The target was a rhodanese domain-containing protein from Silvanigrellales. Its binding site was largely helical, with exposed leucines and aromatic rings among polar and charged side chains, many of them glutamates.

Target sequence: MKKSEITIDEFALLKERNAKILIVDVREEWEYEVAHLPQSFLLTEKNFEQTVANSKNVECVIVVCHHGLRSMNATLYLRENGVGNARSLKGGIDAYSAKLDNSVPRY

Starting minibinder, 85 residues: NQHEEEENSLDDYIELVEKYLPEAKKHKKATKKLEKLLKKLKKKKSLSKKEKRAIWIIMGKVEKLIGIPPDRNFLKIMKKQAKKQ

All structures and effects on binding were a model's predictions, presumably reasonable but never measured. Target residues are identified as such below, and all others belong to the binder.

## Round 1: positions 16, 73 and 74

What aspartate in place of Leu16, glutamate in place of Asn73 and tyrosine in place of Phe74 produced was far weaker predicted binding than the start. No reliable complex emerged. Leu16 had nestled against target Met72 and Leu76, and Phe74 against target Ala74 and Tyr77, so added polarity may have disrupted these nonpolar contacts.

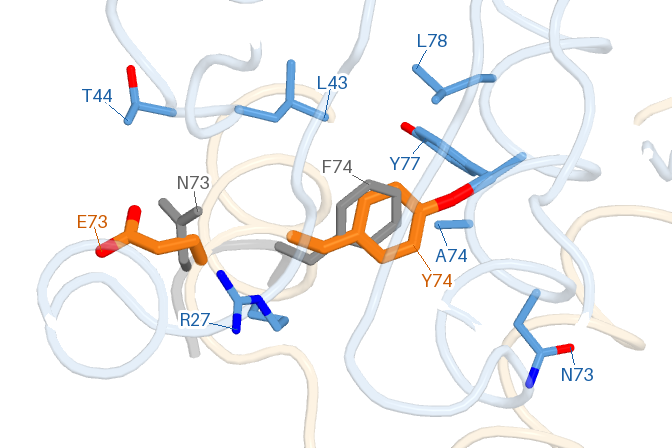
Positions 74 and 73 (old side chains gray, new tyrosine and glutamate orange), with target Leu43, Thr44 and Tyr77 in blue. Here and below, any dashes link polar atoms that lie close in one sampled model; the description keeps to bonds found in a majority of the models.

## Round 2: positions 12, 68 and 84

The variant with glutamate in place of Asp12, valine in place of Ile68 and glutamate in place of Lys84 was predicted to engage the target less strongly than the running best, still the starting design. Positions 12 and 68 kept their partners. Position 84 lost its salt bridge to target Glu49 and, now acidic, may have repelled it.

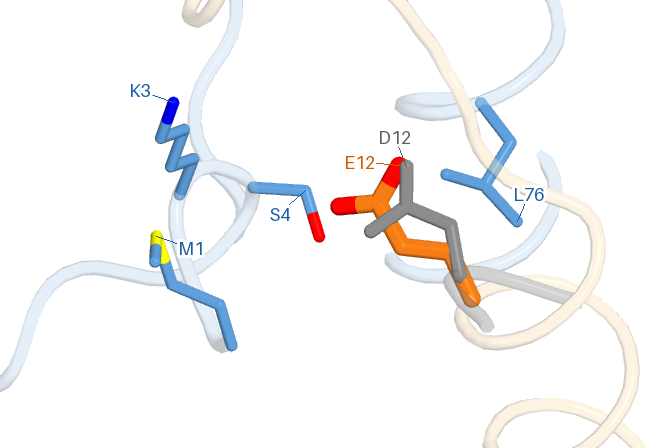
Glutamate in place of Asp12, with target Met1 and Leu76.

## Round 3: positions 15, 59 and 77

Once tyrosine was introduced in place of each of Glu15, Met59 and Ile77, the modelled interaction weakened greatly. Tyr15 gave up a salt bridge to target Lys2, while position 77 lost target Leu43, Thr44 and Glu45. Its ring perhaps fitted poorly where isoleucine had sat, although no replacement was tested alone.

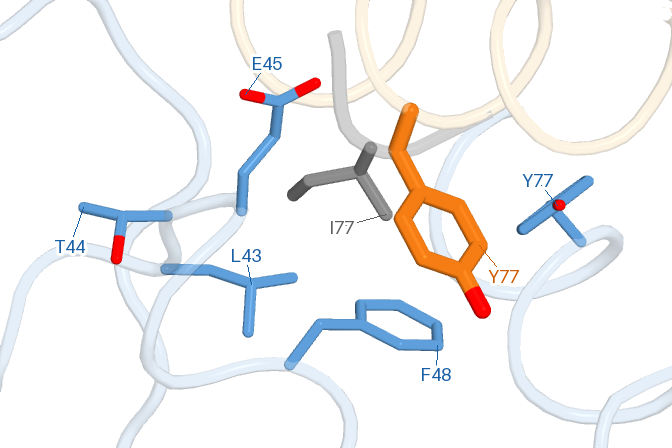
Tyrosine in place of Ile77, with target Leu43, Phe48 and Tyr77.

## Round 4: positions 19, 62 and 78

Methionine in place of Lys19, isoleucine in place of Val62 and valine in place of Met78 produced tighter predicted binding, and all were carried forward. Met19 surrendered a salt bridge to target Glu5 but offered an uncharged surface to target Leu69 and Met72. Val78 stayed against target Tyr77, which Ile77 now also reached, while Ile62 made no lasting contact. Better nonpolar packing was a plausible explanation.

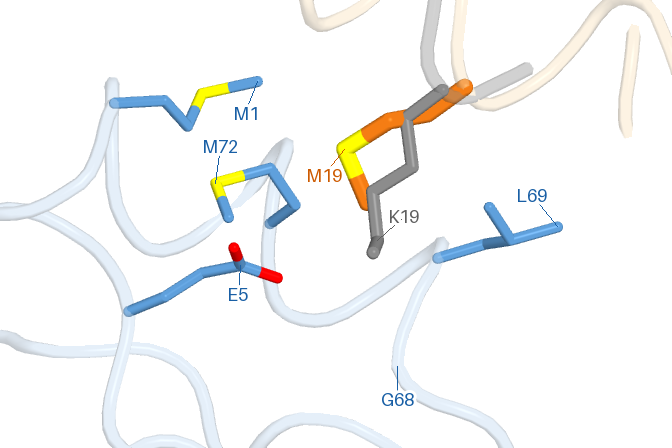
Methionine in place of Lys19, with target Glu5, Leu69 and Met72.

## Round 5: positions 64 and 73

With proline in place of Lys64 and glutamate in place of Asn73, the modelled binder engaged the target more strongly and became the running best. Asn73 had by now only grazed the target, whereas Glu73 lay against target Thr44 and hydrogen-bonded to the backbone of target Glu45. Carboxylates accept such bonds well. Position 64 had no steady contact before or after, though proline could have influenced the binder's shape.

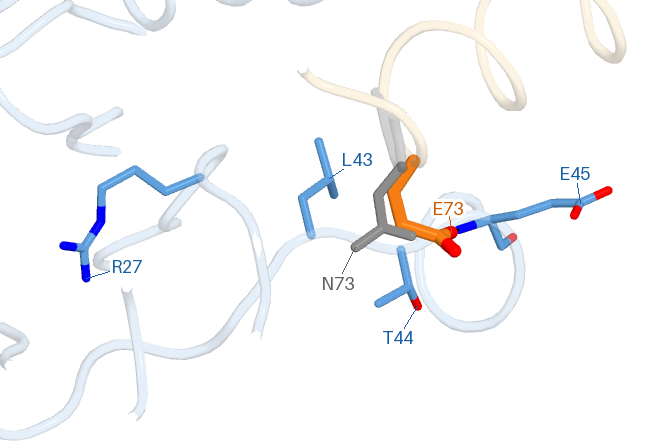
Glutamate in place of Asn73, with target Thr44 and Glu45.

## Round 6: positions 63 and 78

Once aspartate stood in place of Glu63 and asparagine in place of Val78, the computed interaction weakened. The shorter acid scarcely reached target Arg70, and Asn78 set a polar amide against the ring of target Tyr77. Either could have been costly.

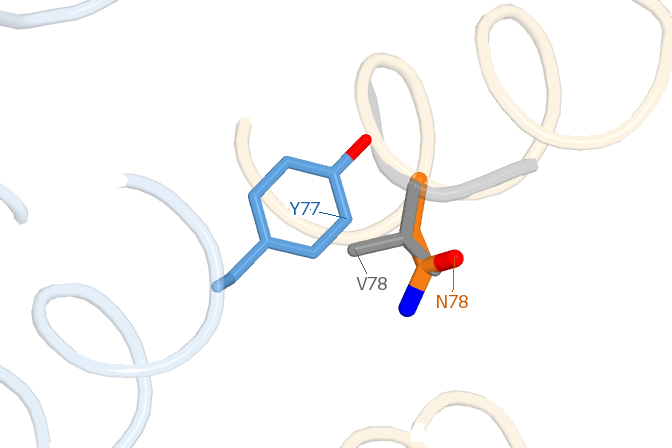
Asparagine in place of Val78, with target Tyr77.

## Round 7: positions 8, 59 and 81

What glutamate in place of Asn8, asparagine in place of Met59 and arginine in place of Gln81 produced was weaker predicted binding. Each gained polar contacts, with target Lys3, Asn73 and Glu49 respectively. However, Tyr20 lost its hydrogen bond to the backbone of target Leu69, and Lys84 its salt bridge. The new bonds may not have repaid those losses and the cost of shedding water.

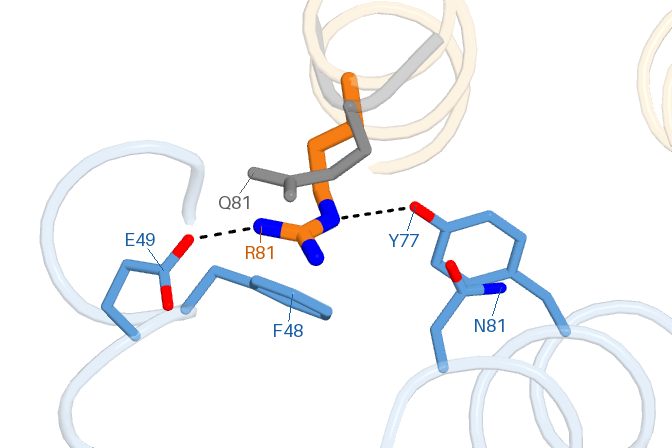
Arginine in place of Gln81, with target Phe48, Glu49 and Tyr77.

## Round 8: positions 13 and 20

The variant with phenylalanine in place of Tyr13 and leucine in place of Tyr20 was predicted to engage the target far less strongly than the running best. Both positions still touched target leucines, but the hydrogen bonds from Tyr13 to target Glu80 and from Tyr20 to the backbone of target Leu69 vanished. One or both hydroxyls probably mattered.

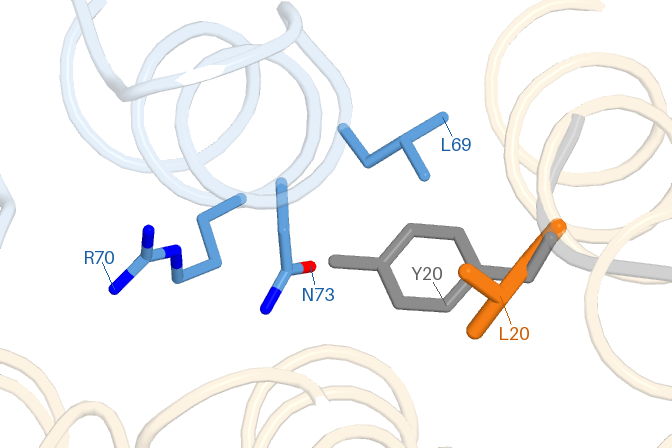
Leucine in place of Tyr20, with target Leu69, Arg70 and Asn73.

## Round 9: positions 56 and 81

With histidine in place of Trp56 and arginine in place of Gln81, the modelled interaction persisted essentially unaltered, and neither was kept. His56 added hydrogen bonds to target Asn73 but left target Glu80. Arg81 paired with target Glu49 as Lys84 let go, suggesting an even exchange.

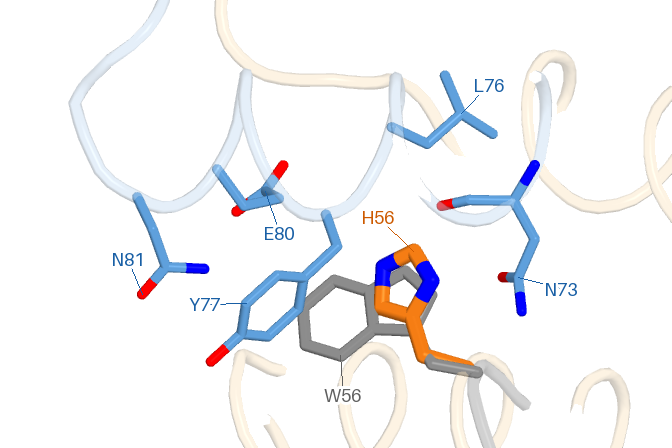
Histidine in place of Trp56, with target Asn73, Tyr77 and Glu80.

## Round 10: positions 20, 68 and 74

Aspartate in place of both Tyr20 and Ile68, with threonine in place of Phe74, produced far weaker predicted binding. The binder shifted, and Asp68 formed a salt bridge with target Arg70 and hydrogen bonds to the nearby backbone. Yet Asp20 hardly reached target Leu69, and Thr74 had no stable partner. Losing the aromatic contacts apparently outweighed the polar gains.

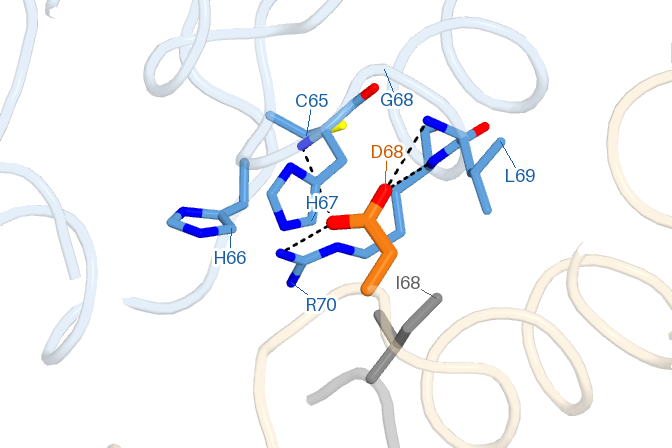
Aspartate in place of Ile68, with target His67, Leu69 and Arg70.

## Round 11: positions 74, 76 and 81

Carrying isoleucine in place of both Phe74 and Lys76, and arginine in place of Gln81, the modelled binder engaged the target less strongly than the running best. Ile76 leaned on target Glu45 and Arg81 paired with target Glu49, but position 74 lost target Asn73. The missing ring, or the positive charge removed near target Glu45, may have been responsible.

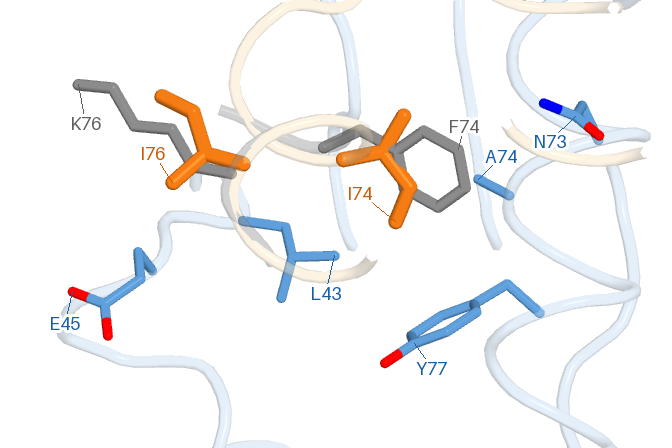
Isoleucines in place of Phe74 and Lys76, with target Glu45, Ala74 and Tyr77.

## Round 12: positions 56 and 73

Once phenylalanine was introduced in place of Trp56 and asparagine in place of Glu73, the predicted interaction weakened. Phe56 retained tryptophan's partners, but position 73 lost its hold on target Thr44 and Glu45, and Lys80 its salt bridge to the latter. Together with round 5, this pointed to Glu73 as useful, without isolating it.

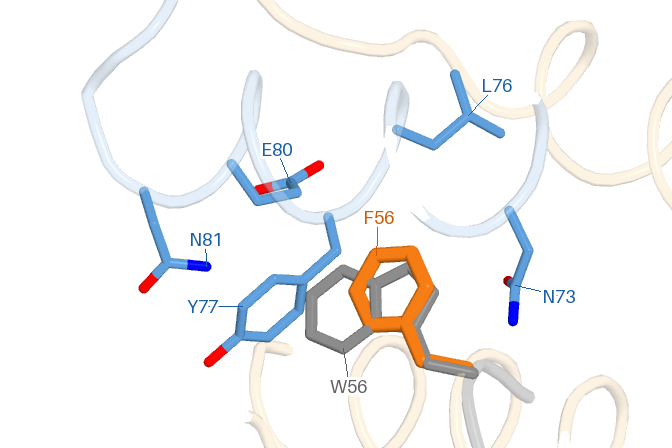
Phenylalanine in place of Trp56, with target Leu76, Tyr77 and Glu80.

## Round 13: positions 44 and 56

What leucine in place of Lys44 and histidine in place of Trp56 produced was nearly unaltered predicted binding, so the running best stood. Loop position 44 made no lasting target contact in either form. Histidine again added hydrogen bonds to target Asn73, perhaps compensating for its smaller ring.

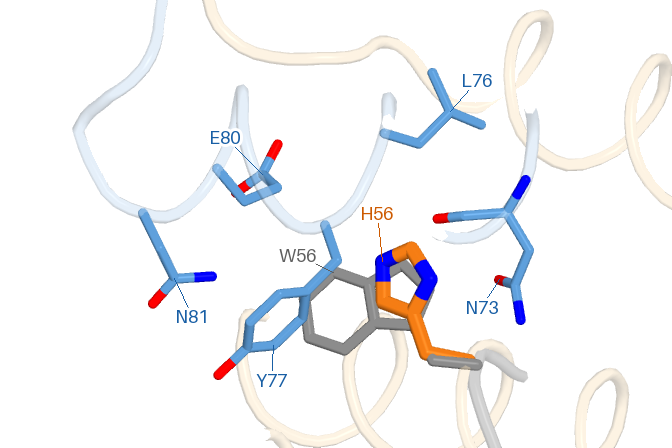
Histidine in place of Trp56, with target Asn73, Leu76 and Tyr77.

## Round 14: positions 19, 56 and 81

The variant with lysine in place of Met19, alanine in place of Trp56 and tyrosine in place of Gln81 was predicted to engage the target about as strongly as the running best, and was not kept. Ala56 retained only the hydrogen bond from its backbone to target Asn73. Lys19 regained target Glu5, and Tyr81 hydrogen-bonded to target Glu49. Either these gains offset the lost ring, or tryptophan had contributed little.

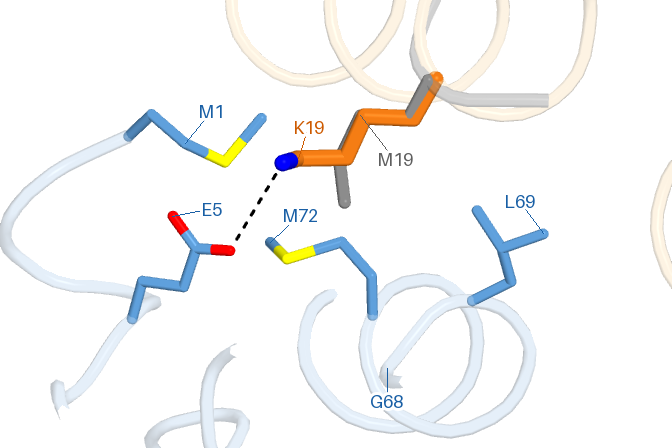
Lysine in place of Met19, with target Glu5, Leu69 and Met72.

## Round 15: positions 12, 19 and 80

Once arginine stood in place of Asp12, tryptophan in place of Met19 and histidine in place of Lys80, the computed interaction weakened sharply. The binder could not be placed reliably, leaving no new contacts to explain why. Crowding at target Leu69 and Met72, charge reversal near target Met1 and loss of the salt bridge to target Glu45 were all possible causes.

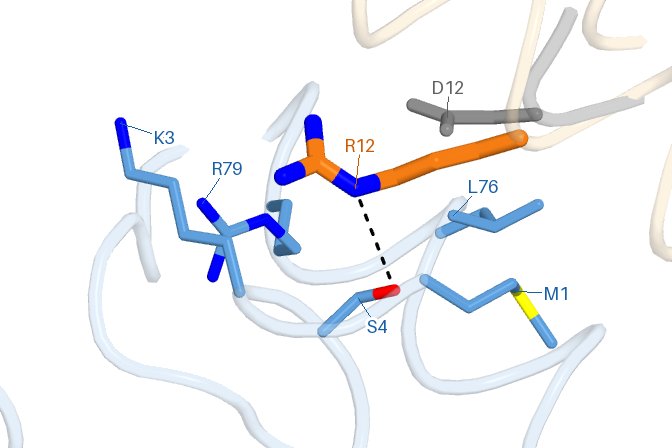
Arginine in place of Asp12, with target Met1, Lys3 and Leu76.

## Round 16: positions 15, 72 and 77

Lysine in place of both Glu15 and Arg72, with arginine in place of Ile77, produced far weaker predicted binding. Lys15 paired with target Glu5, while position 72 lost its salt bridge to target Glu28. Arg77 paired with target Glu45 and Glu49 but left target Leu43 and Thr44, and Lys80 lost its partner. As in round 3, a larger, more polar residue seemed a poor substitute for isoleucine.

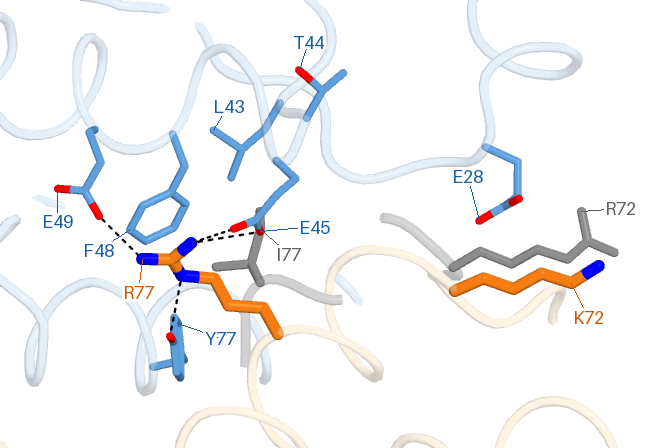
Arginine in place of Ile77 and lysine in place of Arg72, with target Glu28, Leu43 and Phe48.

## Round 17: positions 52 and 84

With arginine in place of Lys52 and histidine in place of Lys84, the modelled binder engaged the target about as strongly as the running best, which was retained. Arg52 preserved the salt bridge to target Glu80. His84 lost the one to target Glu49, suggesting that this pair was dispensable or was offset by new contacts from Glu5 and Glu6 of the binder.

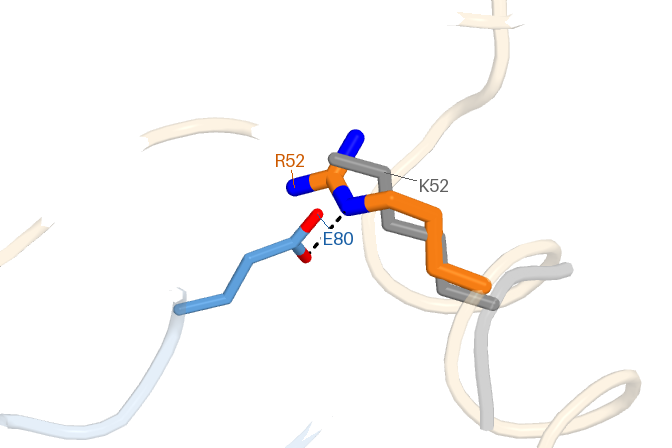
Arginine in place of Lys52, with target Glu80.

## The resulting design

The overall best came from round 5 and was predicted to bind far better than the start. It carried Met19, Ile62, Pro64, Glu73 and Val78.

Final sequence: NQHEEEENSLDDYIELVEMYLPEAKKHKKATKKLEKLLKKLKKKKSLSKKEKRAIWIIMGKIEPLIGIPPDREFLKIVKKQAKKQ

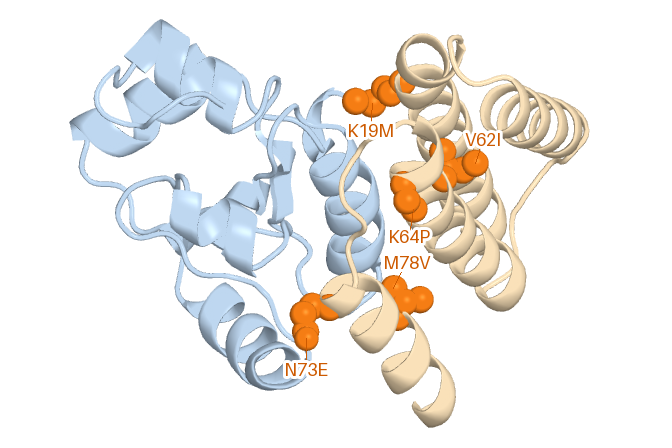
The final complex, with the target pale blue, the binder pale orange and side chains differing from the start as orange spheres.

The predictions favored close nonpolar packing supported by hydrogen bonds to the target's backbone, although every preference was inferred from combined replacements. In the binder's first helix, they favored Leu16 and Met19 against the patch formed by target Leu69, Met72 and Leu76, with tyrosines at 13 and 20 supplying both rings and hydrogen bonds. In the fourth, they favored aromatic Phe74 and compact, branched Ile77 and Val78 around target Tyr77, with Glu73 accepting a hydrogen bond from the backbone of target Glu45.

Basic residues at 52, 72 and 80 complemented target glutamates, while positions 56 and 81 appeared to tolerate varied side chains. The predictions disfavored combinations that removed the tyrosine hydroxyls or the ring at 74, made 16 or 78 polar, placed bulky rings at 19 or 77, or put an acid at 84. New salt bridges did not rescue designs that had given up the packing of Phe74 or Ile77.